Student: The target is thiamine diphosphokinase from Actinomycetota: MRPDCRVLIVASASPEQLIGIETRPDVVIAADSGLHALLAAGWIPDRLIGDLDSADPSAVQIAAEGGAVVDRYPVGKNETDLELALAAAVDAGATEIRVVVRSDGRLDHQLANLFALAKPDWSTAEVRANVGDHVVWVVRGERRLEVEIGQHLALLPIGGPARLTTCGVAFPLANEVLSAFDGRGIANEATESVVSLGVSDGVVLVVSSPAQADDPNDTTDSVASAAQPGS

The starting design is a 75-residue minibinder: SPNSGFTLKVLVDRLEDMHERIAKRHPKIGEAFAKNRKQMLKDFKDAGADPNDGDVVMAHLRKFMENLAADVAKL

In silico complex, binder last:
């Protein structure tokens, strides 16, 4: 049985995403510009990974003098800084990996990050990410997700269809095959504070949105209506 | 609020850890750190800021890091 090792990876994040993490994880990794958010949240990383072309030299010096191991990589490598950081987390023996990344409005970066999270190379760890205000869990096998009742959930197979069973949601699946283009996965909602998933085949990204705060104009919103936020 | 629970106490504890790590390795950066921490705490007190207001605490931390980085760049 492996000892617990909780790793935090920060890439392109805002400090606000980090200050809510009260207890420092066992290992903290900065991926390139994630260094600035970590320092602005009052933490020195254990490792700093990337080509560091966008990093403030003073910030790098602060991190190095605070004990960070600096792993500089050449520009033009095939792996992204996030992938390098995920690999480093696995090499450190991670049992849990939490990634924090800003939603920067660049769709290609966001898609690349989501694909990177789901690679089998880190399947030995439970992976989740905060992407802006959203949480993304990478689910293989059995998983219990702590959520808020009413929280919106999307179940998105990746790399192929997935077979799954869900409990604690408005539209449960019972040992059904779900493809990425199947609308049944997109507009779900937590009906319990713990959502259970059993993925018997494939990999599922579970994407949560913040529960809608009080909408003074509408108490009739459904999960489907919330997926179409026209007004 | 995304800053809920980020109190001045949490900030001070994090900055003390950063300072201890840095001062051991680089005394001049450690001195800059101590100077800017003292100034930030003074500014917080002078503003009458609520130590449990995470938005205000975060704003002061952000300014602290900007000032520290500027001082380190001069070294």
């Amino acid at each position: 049985m492996r000892p617990d090792c909780r790793v935090l990876i920060v890439a392109s994040a805002s400090p606000e995403q980090l200050i809510g993490i009260e207890t420092r994880p066992d290992v903290v990794i900065a991926a390139d510009s994630g260094l600035h958010a970590l320092l602005a949240a009052g933490w020195i990383p254990d490792r700093l990974i990337g080509d560091l072309d966008s990093a403030d030299p003073s910030a790098v010096q602060i991190a190095a003098e605070g004990g960070a191991v600096v792993d500089r990589y050449p520009v033009g490598k095939n792996e992204t800084d996030l992938e390098l950081a995920l690999a480093a987390a696995v090499d450190a023996g991670a049992t849990e990996i939490r990634v924090v990344v800003r939603s920067d409005g660049r769709l290609d970066h966001q898609l690349a990050n989501l694909f990177a999270l789901a690679k089998p190379d880190w399947s030995t760890a439970e992976v989740r990410a905060n992407v802006g205000d959203h949480v993304v869990w990478v689910v293989r096998g059995e998983r219990r997700l702590e959520v808020e009742i009413g929280q919106h959930l999307a179940l998105l197979p990746i790399g192929g269809p997935a077979r799954l069973t869900t409990c604690g949601v408005a539209f449960p699946l019972a040992n059904e095959v779900l493809s990425a283009f199947d609308g049944r996965g997109i507009a779900n909602e937590a009906t319990e504070s713990v959502v259970s998933l059993g993925v018997s085949d494939g990999v599922v990204l579970v994407v949560s949105s913040p529960a809608q705060a009080d909408d003074p104009n509408d108490t009739t919103d459904s999960v489907a209506s919330a997926a179409q936020p026209g007004s | 609020s995304p800053n809920s629970g980020f109190t001045l106490k949490v900030l001070v504890d994090r900055l003390e850890d950063m300072h201890e790590r840095i001062a051991k390795r680089h005394p001049k950066i450690g001195e800059a750190f101590a100077k800017n921490r003292k100034q930030m705490l003074k500014d917080f007190k002078d503003a009458g800021a609520d130590p449990n207001d995470g938005d205000v605490v975060m704003a002061h931390l952000r300014k602290f890091m900007e000032n520290l980085a500027a001082d380190v760049a001069k070294l």

Where do they meet?

Tutor: Mainly the binder's first and third helices cover a nonpolar target patch including Ile19, Leu39, Ala40, Ile44 and Ile62, bordered by acidic Glu16 and Glu65. All structures and binding effects here are computed and await experimental confirmation.

Student: With that as the baseline, what does changing binder isoleucine 22 to methionine do?

Tutor: It is predicted to destabilize the complex. Ile22, in helix 1, rests against target Ile44. Its branched shape may fit better than flexible methionine, but the candidate's pose is uncertain.

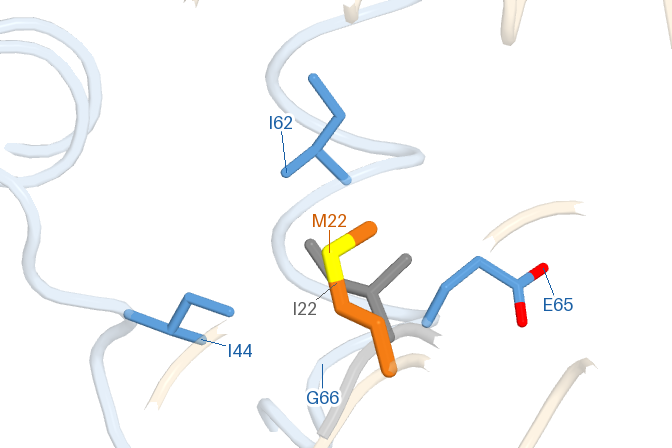
Isoleucine 22 to methionine near target Ile44 and Glu65, with the old side chain gray, the new orange and target residues blue. Throughout, dashed lines are the polar contacts of just the one model drawn; the description keeps to bonds found in a majority of the models.

Student: And arginine 14 to methionine?

Tutor: The predicted effect is strongly negative. From helix 1, Arg14 hydrogen-bonds to the target backbone at Ile21 and Ala41 and lies against Gly42 and Trp43. Methionine's side chain cannot donate those bonds, a likely cause, though its placement is unreliable.

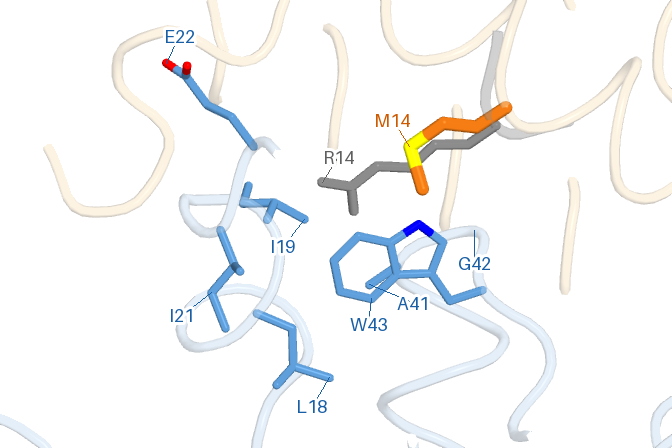
Arginine 14 to methionine, overlaid on the earlier pose, near target Ile21, Ala41, Gly42 and Trp43.

Student: What about alanine 69 to tyrosine?

Tutor: This is predicted to stabilize the complex greatly. Ala69, in helix 3, only grazes target Asp56 and Ser58. Tyrosine reaches target Leu39, Ser58, Ala59 and Ile62, with a backbone hydrogen bond to Ser58. Its ring probably covers surface that alanine leaves open. This candidate becomes the baseline.

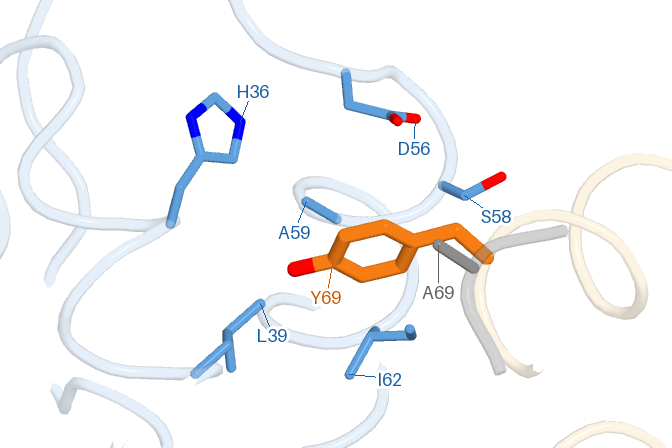
Alanine 69 to tyrosine beside target Leu39, Ser58, Ala59 and Ile62.

Student: Arginine 21 to alanine?

Tutor: The predicted effect is neutral, so the baseline stays. This helix 1 replacement removes a positive charge near target Arg24 and keeps contact with target Gly66, but loses Ile44. Reduced repulsion may offset lost packing.

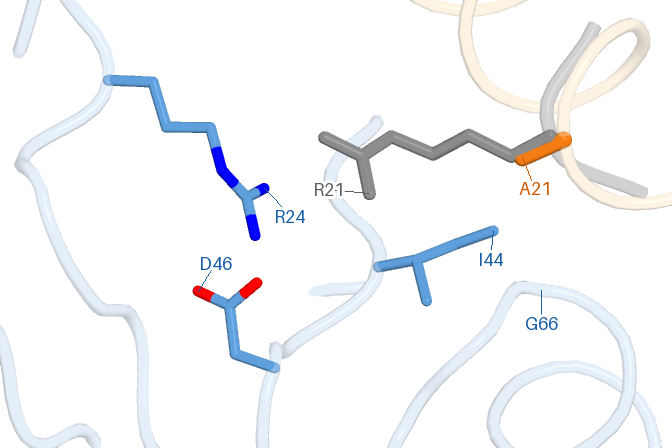
Arginine 21 to alanine near target Arg24, Ile44 and Gly66.

Student: How does arginine 62 to phenylalanine fare?

Tutor: It is predicted to destabilize the complex. This helix 3 position trades a salt bridge with target Glu16 for contact with target Pro15, while binder Arg14 loses target Trp43. The ring apparently cannot repay those losses.

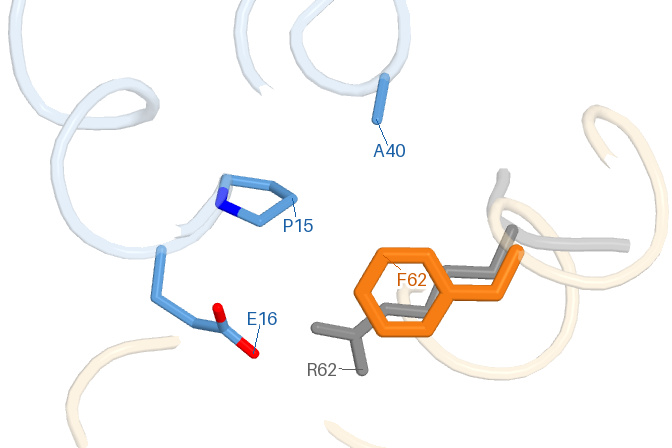
Arginine 62 to phenylalanine beside target Pro15 and Glu16.

Student: And valine 72 to leucine?

Tutor: The prediction is negative. Val72, late in helix 3, touches target Ser58 and Ile62; leucine keeps only Ile62. Binder Tyr69 and Ala73 lose their backbone hydrogen bonds to Ser58, and Tyr69 loses target Leu39, suggesting that the longer side chain displaces this helix end.

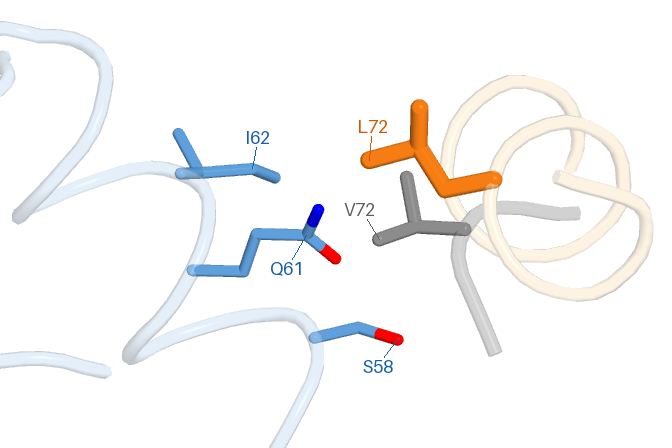
Valine 72 to leucine near target Ser58, Gln61 and Ile62.

Student: What about histidine 26 to phenylalanine?

Tutor: A large destabilization is predicted. In the loop after helix 1, either ring lies against target Glu65, so the contacts alone do not explain it. Polar histidine may suit that acidic neighbor better.

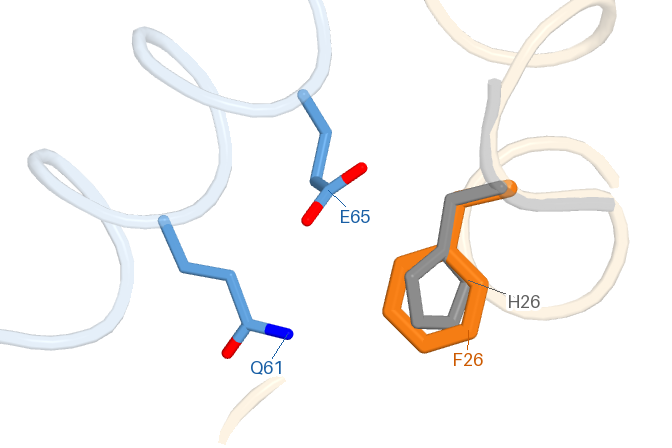
Histidine 26 to phenylalanine beside target Gln61 and Glu65.

Student: And histidine 26 to arginine?

Tutor: Its predicted effect is negative too, although arginine keeps the contact with target Glu65 and adds a salt bridge. Perhaps this loop needs a side chain that is both compact and polar. His26 stays.

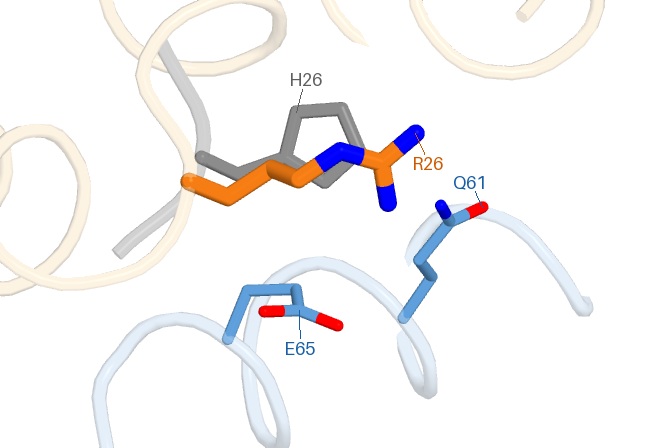
Histidine 26 to arginine beside target Gln61 and Glu65.

Student: What does aspartate 55 to leucine do?

Tutor: The predicted effect is strongly positive. Asp55, in helix 3, has no lasting target contact, whereas leucine leans on target Glu16. Binder Met58 also gains Glu16 and Arg14 bonds to the target's Glu22 backbone, although binder Pro2 and Arg21 lose contacts. Added packing and removal of a negative charge near Glu16 may both help. Leu55 joins the baseline.

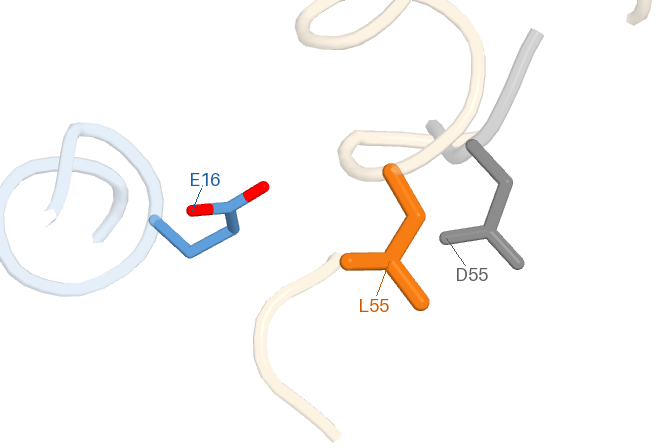
Aspartate 55 to leucine near target Glu16.

Student: Methionine 18 to phenylalanine?

Tutor: That is predicted to destabilize the complex severely. Met18, in helix 1, meets target Gly42 and Ile44. Phenylalanine adds target Leu39, Trp43 and Ile62, but binder Met58 and Met65 lose target Glu16 and Ala40, respectively. The rigid ring may wedge helix 3 away.

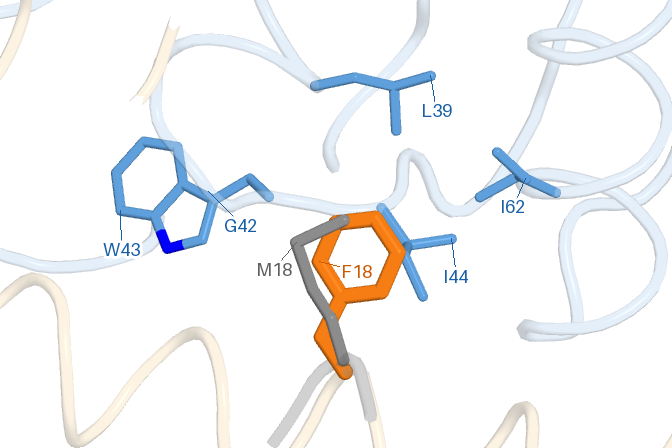
Methionine 18 to phenylalanine among target Leu39, Gly42, Trp43, Ile44 and Ile62.

Student: How about leucine 55 to isoleucine?

Tutor: Predicted stability is essentially unchanged, and leucine stays. Isoleucine gives up target Glu16 and only brushes Ile19, while binder Met65 loses target Ala40. This suggests that removing aspartate matters more than leucine's particular packing.

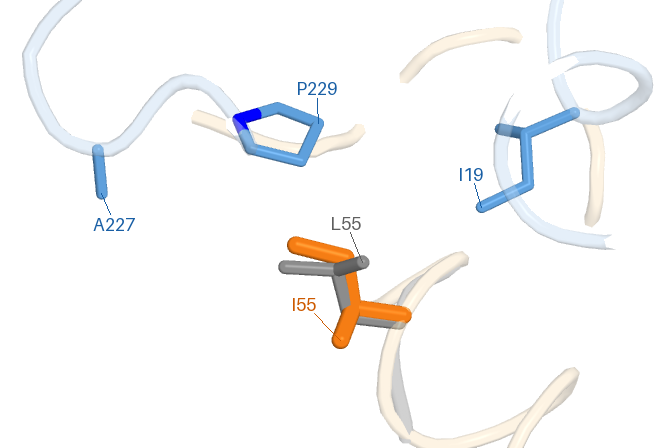
Leucine 55 to isoleucine, with the old binder overlaid on the new pose, near target Ile19, Ala227 and Pro229.

Student: Serine 4 to proline?

Tutor: No real change is predicted, so serine stays. In the binder's opening loop, Ser4 skims target Ile19, Gly20 and Glu22, and proline skims only Glu22. Such marginal contact probably contributes little.

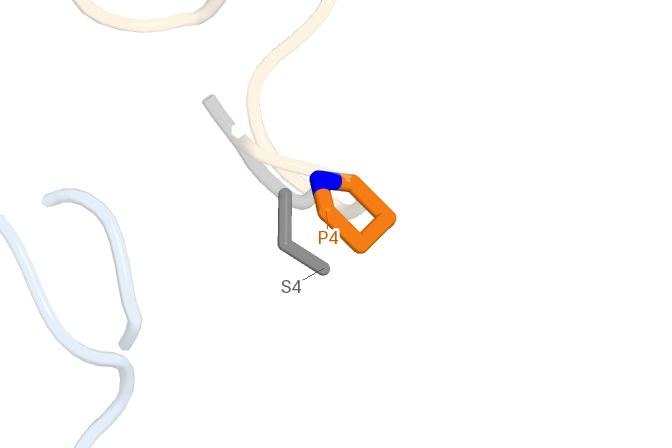
Serine 4 to proline, with no target residue close enough to draw.

Student: And leucine 61 to serine?

Tutor: This replacement is predicted to stabilize the complex. Leu61, in helix 3, sits against target Ala40 and Ala41; serine instead hydrogen-bonds to the Ala40 backbone. Binder Met18 gains target Leu39 and Trp43, and binder Ile22 gains target Glu65, so the smaller residue may let helix 1 settle closer. Ser61 enters the baseline.

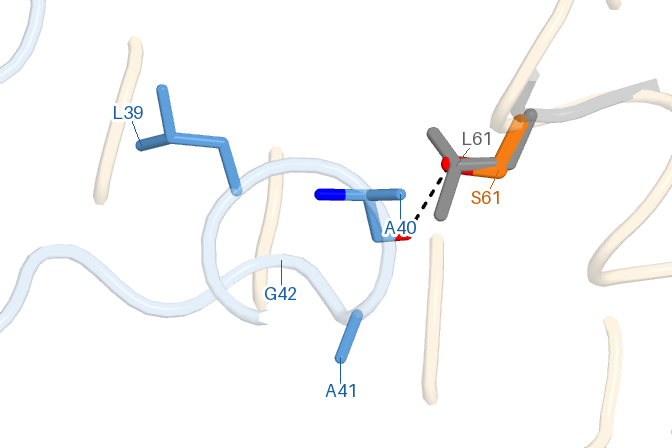
Leucine 61 to serine beside target Leu39, Ala40 and Ala41.

Student: What about arginine 62 to threonine?

Tutor: The predicted effect is neutral, leaving the baseline as it is. Threonine loses the salt bridge to target Glu16 and scarcely reaches Pro15 and Ala40. The bridge thus seems dispensable, and phenylalanine's penalty may instead reflect its bulky nonpolar ring.

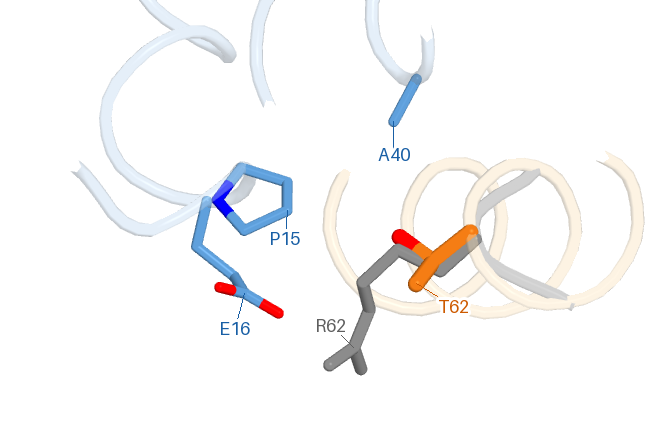
Arginine 62 to threonine near target Pro15, Glu16 and Ala40.

Student: Leucine 55 to tyrosine?

Tutor: Predicted stability holds level, so leucine remains. Both touch target Glu16 and Ile19; tyrosine adds target Gln228, while binder Met58 loses Glu16. The position appears to accept various uncharged shapes.

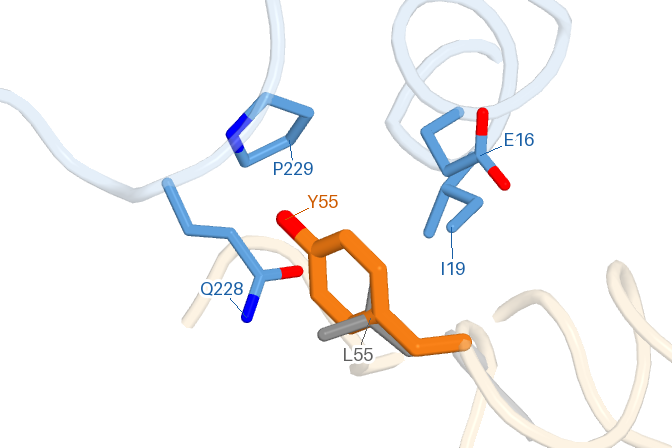
Leucine 55 to tyrosine near target Glu16, Ile19 and Gln228.

Student: And arginine 62 to lysine?

Tutor: This candidate is predicted to be about as stable as the baseline, which keeps arginine. Lysine, also long and positive, preserves the contact with target Pro15 and the Glu16 salt bridge. Binder Gly5 loses its backbone hydrogen bond to target Glu22 without evident cost.

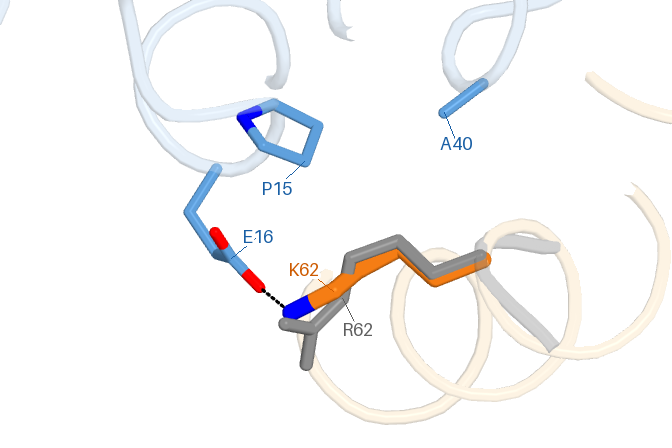
Arginine 62 to lysine beside target Pro15 and Glu16.

Student: Which design is best overall?

Tutor: The one combining alanine 69 to tyrosine, aspartate 55 to leucine and leucine 61 to serine. Its interface is confidently modelled, and its complex is predicted to be far more stable than the starting one: SPNSGFTLKVLVDRLEDMHERIAKRHPKIGEAFAKNRKQMLKDFKDAGADPNDGLVVMAHSRKFMENLYADVAKL

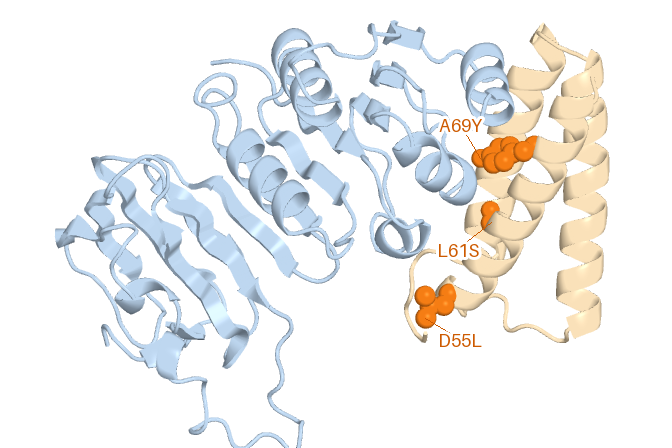
The whole final complex, with the target pale blue, the binder pale orange and the replaced side chains as orange spheres.

Student: So what does this target want from a binder?

Tutor: Along helix 3, the predictions favor tyrosine at 69 over target Leu39 and Ile62, an uncharged, largely nonpolar residue at 55 near target Glu16, and a small hydrogen-bond donor at 61 facing the target's Ala40 backbone. They also favor keeping binder Arg14 for its bonds to the target backbone, flexible Met18, branched Ile22 and Val72, and compact, polar His26.

Binder positions 4, 21 and 62 tolerate some change. The predictions discourage phenylalanine at 18, 26 or 62, aspartate at 55 and a longer side chain at 72. Extra bulk seems useful where it fills open space without disturbing its neighbors.